# Reading a minibinder's interface with a Rhodococcus SIMPL domain-containing protein

The target, a SIMPL domain-containing protein from Rhodococcus: MTVPASDPAEHAVTVRGSGVVSAVPDLVRASVTVTATRPAVADAFEAVARSTTAVTETLRGYGASGPVLATTGLSVHSETTWAEGRGSEVTGYTAATTLQVTVRAAGASATSPAQVVAACVGAGGDDIRLGGLEFDFSDPAALTATARERAWSDAHAKAEQYASLSGRELGEVLDIAEVDVGDVSPRPVAKAFAAADSAIAVERGEKPTRVDVRVRWRLV

The starting minibinder, 66 residues long: SDVAIREVKQIIANAEKLHERHRKAWPGTDDEGEILTLKDEEEFIEFLKEVLANMQRFKREADANQ

Co-folded model of the target and the binder:
């Protein structure tokens, strides 16, 4: 009886697996701009506050699972004209704010993003405008997790093939490393749906998630 | 409200003109510098039309409650 000679070349295989996930955006973010110019600063401020309150009251009707409102704060500045012999003269004040409304796209939700955006734009009278739209993902981590699973499956399949071609079998995992994908392509820049006269920017969020992993298995 | 409805209608009209220009430039209009595709443009226009339809409905409902 002989003990098999120890294998001085502990063999291993290292492969790179890749996983890609494509998904349809499930969030809508609408920018609603409120701008009011009035002779008195208090009136400009109150006009913006009234429109903001109208939007807030409208959104309250959608309940706890409804849209999320965020504001960038209120700015106020004076309007001036040049007057002979006196220089600049104040003619009024402009108050402005941007409201961002985030809505999950239809699915199991009762809330329609188009309905919410319409309600917000319609709530504020003449001082309110739709400033932009963005489509995005509510749970990008879930997309990345799926991409990792696919990257693992791809790596495992490659490693199995090399094991078989070399007359061996896969043993234990020796090393796992996520590889920087670096730049799959330049990040898509959202194209504004802008002609020279357009008042609205439309953007599309990030493209599909990709994960690359480098995995090393013992060959036995 | 009526002013907001007119503004959204104008935005849609402008978007449709731009989309038509892009469509007429097919084939090969999907130059490498453009991020949005013709399908993406269609989706955005349809979303804006849904917004308009809801604004018009809300206005009718508000008028009926006077």
């Amino acid at each position: 009886m002989t003990v098999p000679a120890s294998d001085p070349a502990e063999h291993a295989v290292t492969v790179r697996g890749s996983g890609v996930v494509s998904a349809v955006p499930d969030l809508v973010r609408a920018s609603v701009t409120v701008t009011a110019t009035r002779p008195a600063v208090a009136d400009a401020f109150e006009a913006v506050a009234r429109s903001t309150t109208a939007v807030t009251e409208t959104l309250r009707g959608y309940g706890a699972s409804g849209p999320v409102l965020a504001t960038t704060g209120l700015s106020v500045h004076s309007e001036t004209t040049w007057a002979e012999g006196r220089g600049s003269e104040v003619t009024g004040y402009t108050a402005a704010t941007t409201l961002q409304v985030t809505v999950r796209a239809a699915g199991a939700s009762a809330t329609s993003p188009a309905q919410v955006v319409a309600a917000c734009v319609g709530a504020g009278g003449d001082d309110i405008r739709l400033g932009g739209l963005e489509f995005d993902f509510s749970d990008p981590a879930a997309l990345t997790a799926t991409a990792r699973e696919r990257a693992w499956s791809d790596a495992h399949a490659k490693a199995e093939q090399y094991a078989s071609l070399s007359g061996r079998e896969l043993g234990e995992v020796l090393d796992i490393a996520e590889v920087d994908v670096g730049d799959v392509s330049p990040r898509p820049v959202a194209k504004a749906f802008a002609a020279a006269d357009s008042a609205i920017a439309v953007e599309r969020g990030e493209k599909p998630t990709r994960v690359d992993v480098r995995v090393r298995w013992r060959l036995v | 409200s009526d002013v907001a409805i007119r503004e959204v209608k104008q935005i849609i009209a402008n978007a449709e003109k731009l989309h038509e220009r892009h469509r007429k430039a097919w084939p090969g209009t999907d130059d490498e510098g453009e991020i949005l595709t013709l399908k993406d443009e269609e989706e955005f226009i349809e979303f804006l039309k849904e917004v308009l339809a809801n604004m018009q409905r809300f206005k009718r409902e508000a008028d009926a409650n006077q």

The site includes a target helix carrying P113, A114, V117 and A118, hydrophobic strand residues V28, L133 and F135, and the charged side chains R129 and R204. The binder's second helix lays F44, F47, V51, M55 and F58 across the hydrophobic surface, while E7 on its first helix forms a salt bridge with target R129.

All structures and binding effects here are computed, not measured, and may be mistaken. Each mutant is compared with the baseline, the best design up to that point.

## 1. E46D

E46D, in the binder's second helix, scores above the starting design. The side chain shortens but keeps its negative charge. Neither version makes a consistent target contact at this stage, so the contacts do not explain the gain. D46 joins the baseline.

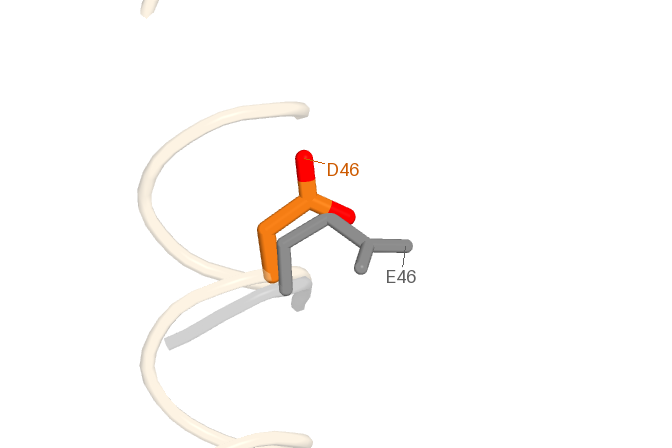
E46D, with the old side chain gray and the new one orange; target residues, blue in other close-ups, are too distant to appear. The close-ups each come from a single predicted structure, whose polar contacts are dashed; only those that persist from model to model count as bonds in the text.

## 2. E7R

E7R, in the binder's first helix, is predicted to impair binding. Glutamate pairs with target R129, whereas the mutant cannot be placed reliably. Replacing an attraction with like charges plausibly unsettles this version of the interface. E7 stays.

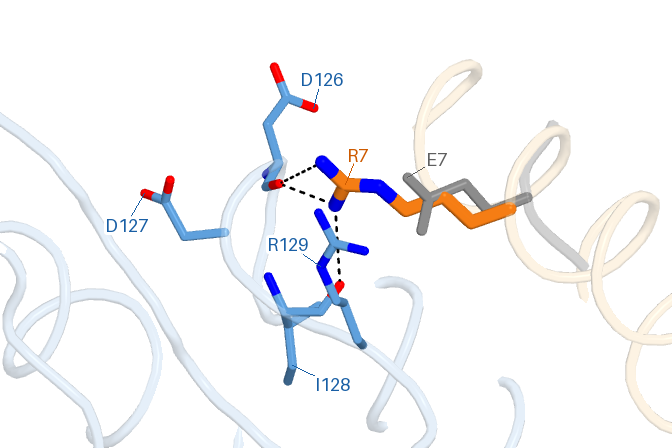
E7R beside target D126, D127, I128 and R129.

## 3. F47Y

With F47Y, in the second helix, the modelled interaction gets much weaker. Binder F47 nestles among target V28, P113, A114, V117, L133 and F135, and tyrosine yields no dependable pose. Its added hydroxyl probably finds neither room nor a hydrogen-bond partner in this hydrophobic pocket. F47 is retained.

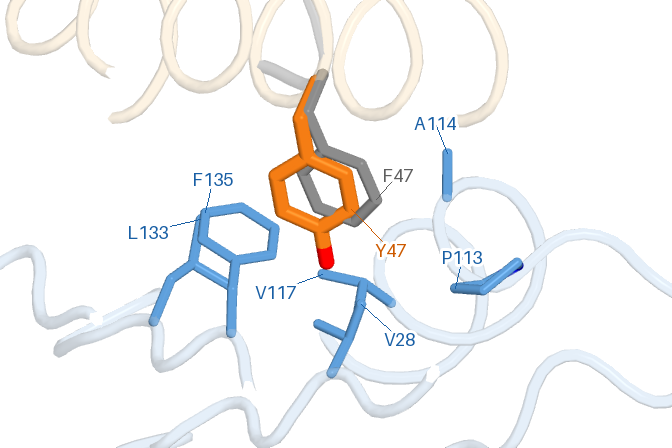
F47Y laid onto the earlier design's pose, among target V28, P113, A114, V117, L133 and F135.

## 4. E7K

The predicted effect of E7K is strongly negative. Lysine cannot reproduce the binder's salt bridge to target R129, and the placement becomes uncertain. As with arginine, charge reversal appears more than this baseline can absorb, so glutamate remains.

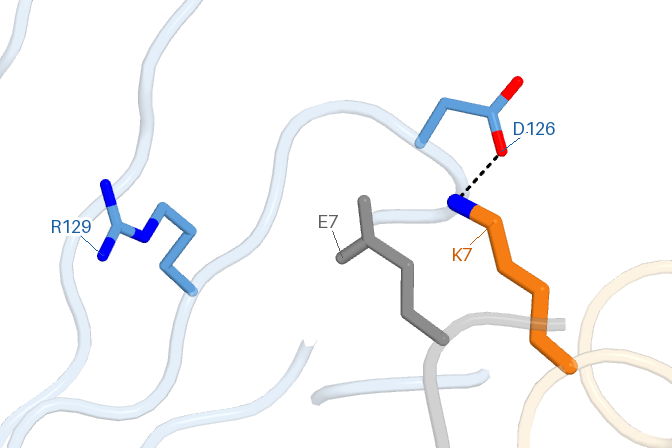
E7K near target D126 and R129.

## 5. V51I

V51I, in the second helix, scores far below the baseline. Binder V51 rests against A114, V117 and A118 on the target helix, while the mutant has no trustworthy pose. Isoleucine is only one carbon larger, which suggests that the helices meet with little space to spare. Valine is kept.

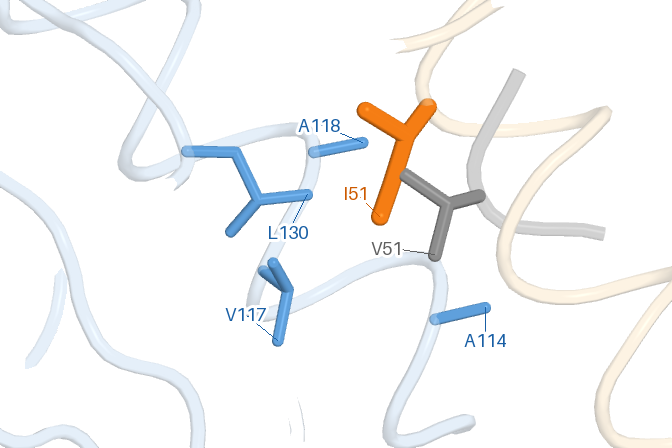
V51I with target A114, V117, A118 and L130.

## 6. F44Q

F44Q, also in the second helix, is predicted to improve binding and is carried forward. Phenylalanine lies against target L133, F135, F193 and V202, whereas glutamine only grazes L133 and F135.

The binder shifts: its A15 and L18 leave target F193, its D40 loses a salt bridge to target R204, and its E43 gains a hydrogen bond to the backbone of target G205. The benefit may come from this new seating, which a bulky ring could have obstructed.

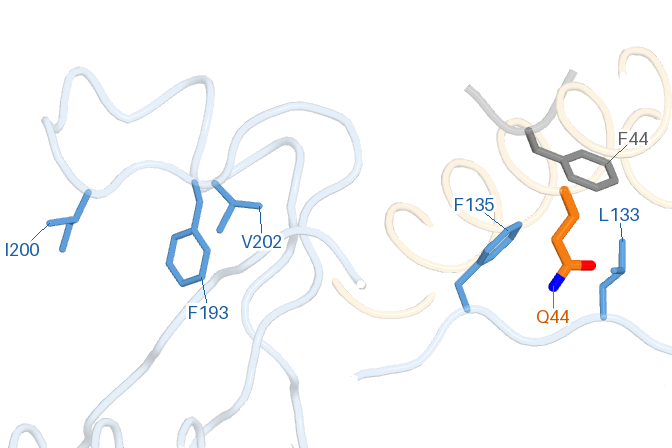
F44Q among target L133, F135, F193, I200 and V202.

## 7. A4E

For A4E, in the first helix, the predicted effect is large and negative. Binder A4 lightly brushes target V121, G125 and I128, and glutamate leaves the pose unresolved. A longer, charged side chain may crowd this spot or be repelled by nearby target D126 and D127. Alanine stays.

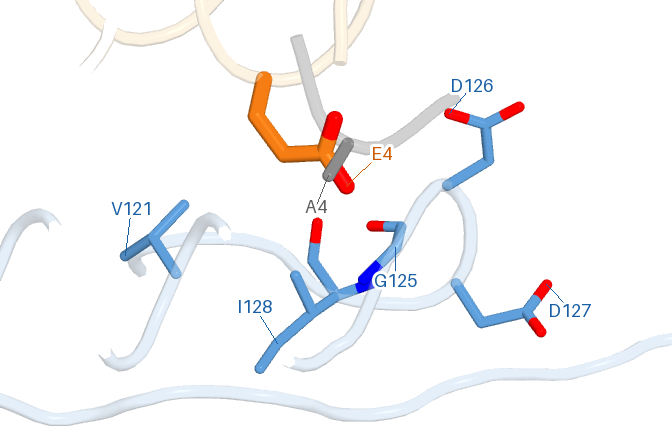
A4E near target V121, G125, D126, D127 and I128.

## 8. E7I

E7I makes the modelled interaction weaker and is dropped. Isoleucine still leans on target R129 but cannot form the salt bridge. The binder also moves, and its S1 loses contact with target G125. Nonpolar contact alone seems a poor substitute for a polar interaction here.

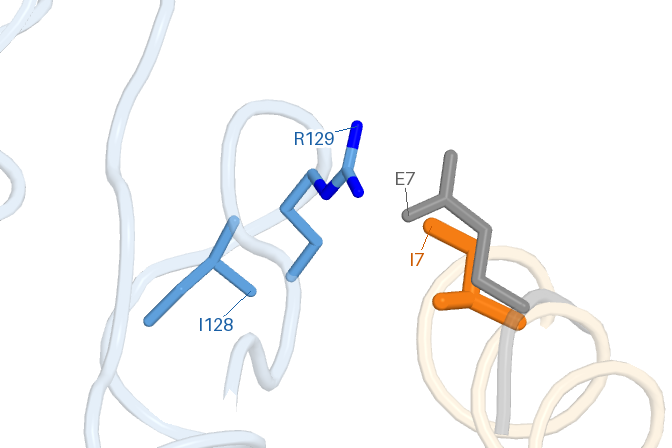
E7I beside target I128 and R129.

## 9. M55L

M55L, in the second helix, scores above the baseline and replaces it. Methionine touches target A118 and V121, while leucine keeps only A118. Elsewhere, binder Q44 settles against target F135 and binder S1 leaves target G125. Leucine is less flexible and suits helices well, which may outweigh its shorter reach.

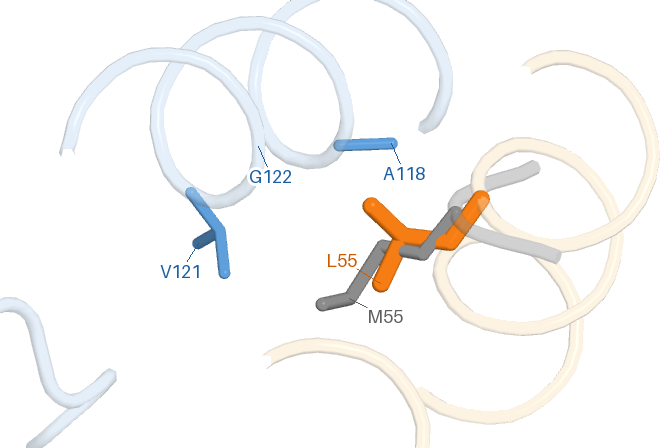
M55L with target A118, V121 and G122.

## 10. K39R

The predicted effect of K39R, in the second helix, is about neutral. Lysine skims target V202, E203, G205 and E206. Arginine rests on R204 in that loop and hydrogen-bonds to the E206 backbone, but the cost of ordering a long side chain may offset these contacts. The baseline keeps K39.

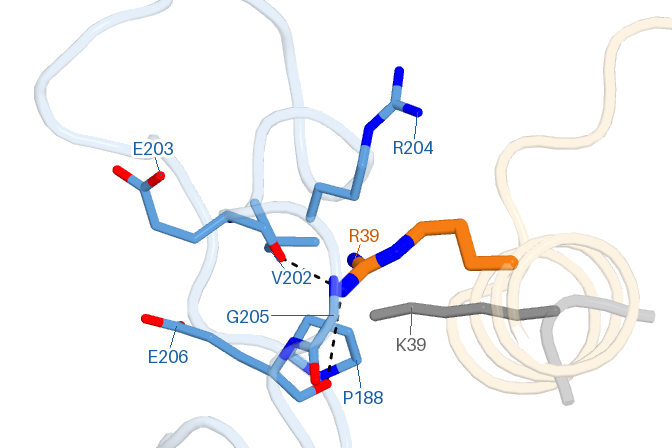
K39R alongside target P188 and residues V202 to E206.

## 11. E43I

With E43I, in the second helix, the modelled interaction gets stronger. Glutamate's hydrogen bond to the target G205 backbone gives way to isoleucine packed against target P25, F135 and G205. The pose adjusts, bringing binder E42 against target R204. Covering this largely nonpolar patch is probably worth more than the lost bond. I43 enters the baseline.

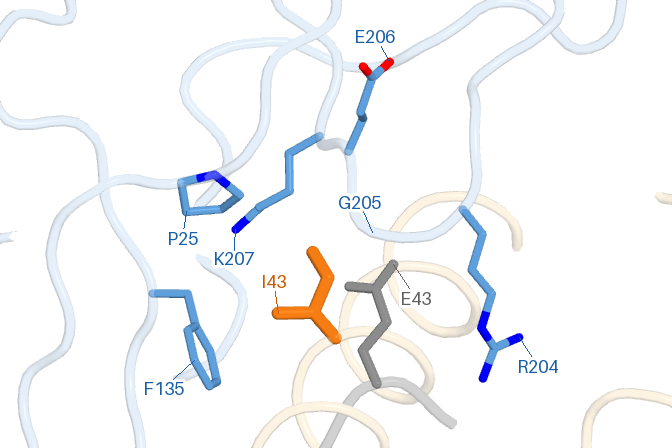
E43I among target P25, F135 and residues R204 to K207.

## 12. E7R

On the current baseline, E7R scores about level. The salt bridge is gone and like charges sit close together, yet arginine lies along target R129 and hydrogen-bonds to the backbones of target D126 and I128. Those bonds may compensate in this pose. E7 stays, but the contrast with mutant 2 shows that a mutation's effect can depend on the rest of the design.

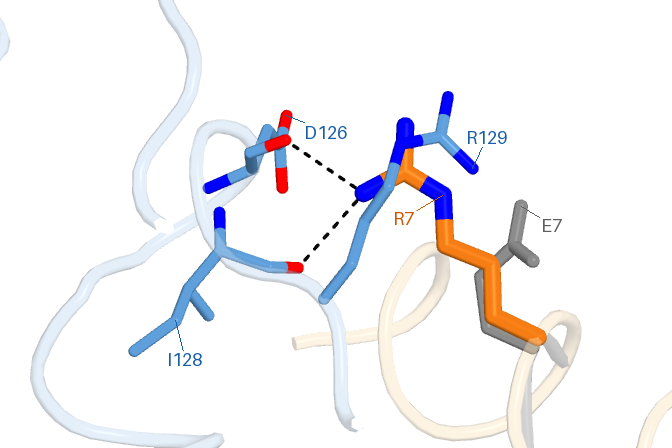
E7R with target D126, I128 and R129.

## 13. D40S

D40S, in the second helix, is predicted to impair binding. Aspartate makes only glancing contact with target K207, as serine does with target R204. However, the binder shifts, and R204 loses both its packing with binder E42 and a salt bridge that binder D46 has by now formed. D40 may support the pose indirectly, and it is retained.

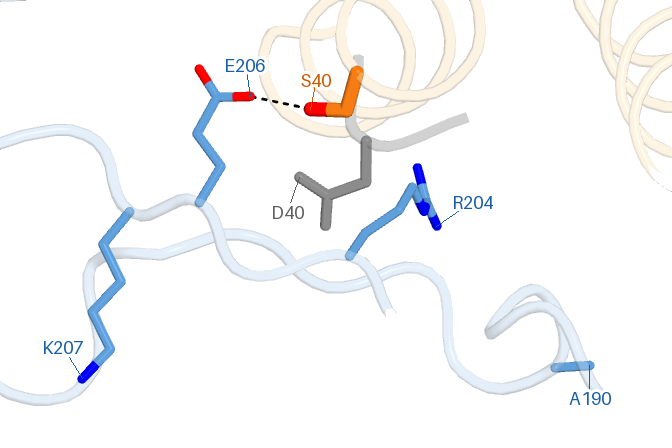
D40S near target A190, R204, E206 and K207.

## 14. N54R

N54R, in the second helix, scores far below the baseline and is set aside. Asparagine rests on target Q115. Arginine contacts target A114 and Q115 and hydrogen-bonds to S112 and Q115, so the local contacts do not explain the drop. A salt bridge between binder E32 and target R210 disappears elsewhere, which may contribute.

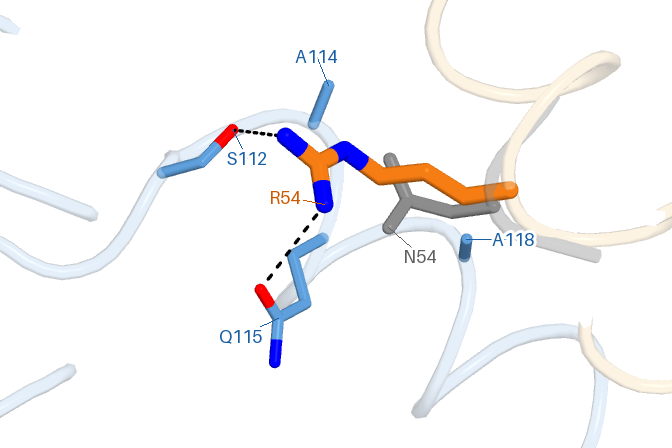
N54R beside target S112, A114, Q115 and A118.

## 15. I43R

I43R leaves the modelled interaction essentially unchanged, so I43 remains. Arginine gives up target P25 but keeps F135 and hydrogen-bonds to the G205 backbone, while binder E42 and D46 lose their hold on target R204. Both isoleucine and arginine pack against F135, which glutamate did not, so that contact may matter more than being strictly hydrophobic.

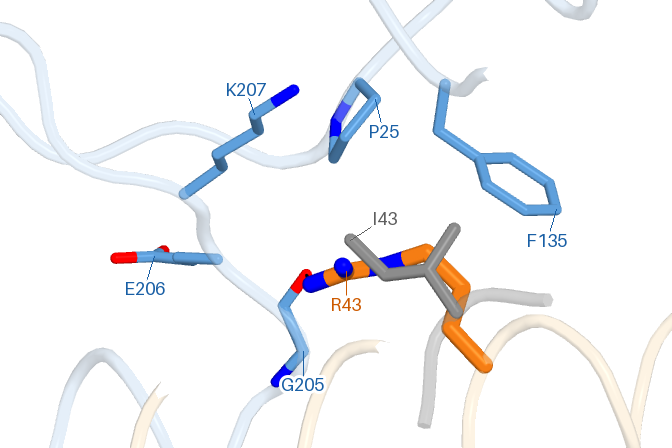
I43R with target P25, F135, G205, E206 and K207.

## 16. D30A

D30A, in a binder loop, is predicted to make little difference to binding. Neither residue engages the target consistently, which probably explains the tolerance. Binder E42 gains a salt bridge to target R204 without a clear benefit, and D30 is kept.

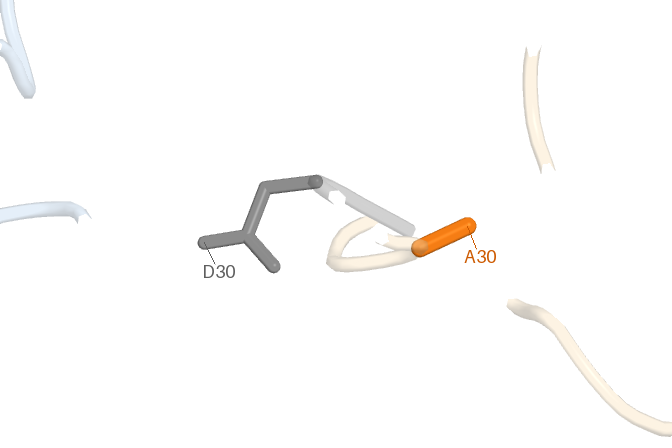
D30A with the old binder laid onto the new pose and no target residue near enough to draw.

## 17. E42N

For E42N, in the second helix, the predicted effect is negative. Glutamate lies against target R204, whereas asparagine finds no lasting contact. The shorter, neutral side chain probably lacks the reach and charge to engage that arginine. E42 stays.

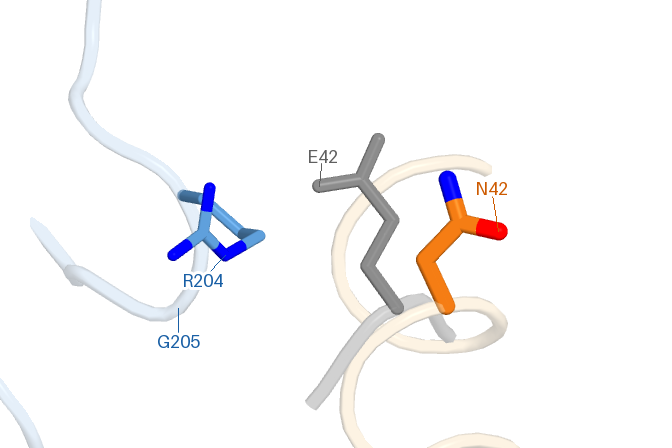
E42N near target R204 and G205.

## The best design and what the target wants

The best design in the series is mutant 11, which carries E43I, F44Q, E46D and M55L. It scores far above the start, and its interface is predicted with confidence.

Its sequence: SDVAIREVKQIIANAEKLHERHRKAWPGTDDEGEILTLKDEEIQIDFLKEVLANLQRFKREADANQ

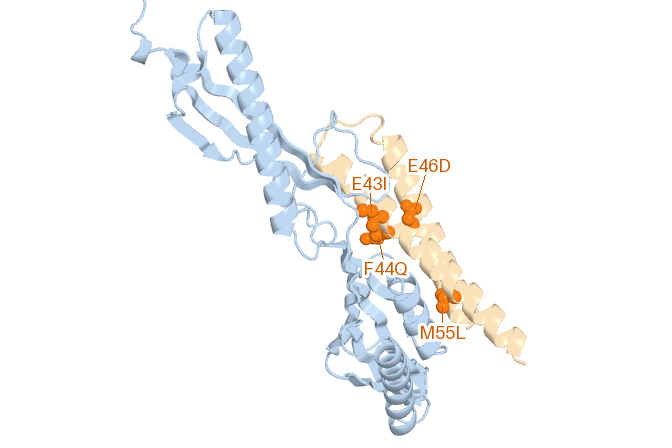
The whole final complex, with the target pale blue, the binder pale orange and the side chains that differ from the start as orange spheres.

The predictions favor a closely fitted hydrophobic face on the binder's second helix. Phenylalanine at 47 fills the pocket between the target's helix and strands, valine at 51 fits against A114, V117 and A118 of that helix, and leucine at 55 covers target A118. Binder L48 and F58 extend this face, although neither is varied here. Position 43 does well with a side chain that packs against target F135, either isoleucine or arginine, while glutamate is preferred to phenylalanine at 44.

Around this core, the predictions favor acidic binder residues near the target loop bearing R204: D40, E42 and D46. Glutamate at binder position 7, opposite target R129, is the most dependable choice, with arginine matching it only in a later design. The binder changes to avoid are tyrosine at 47, isoleucine at 51, glutamate at 4, arginine at 54, lysine or isoleucine at 7, serine at 40 and asparagine at 42. Extra local contacts do not by themselves improve predicted binding, so each side chain is best judged together with what happens across the rest of the interface.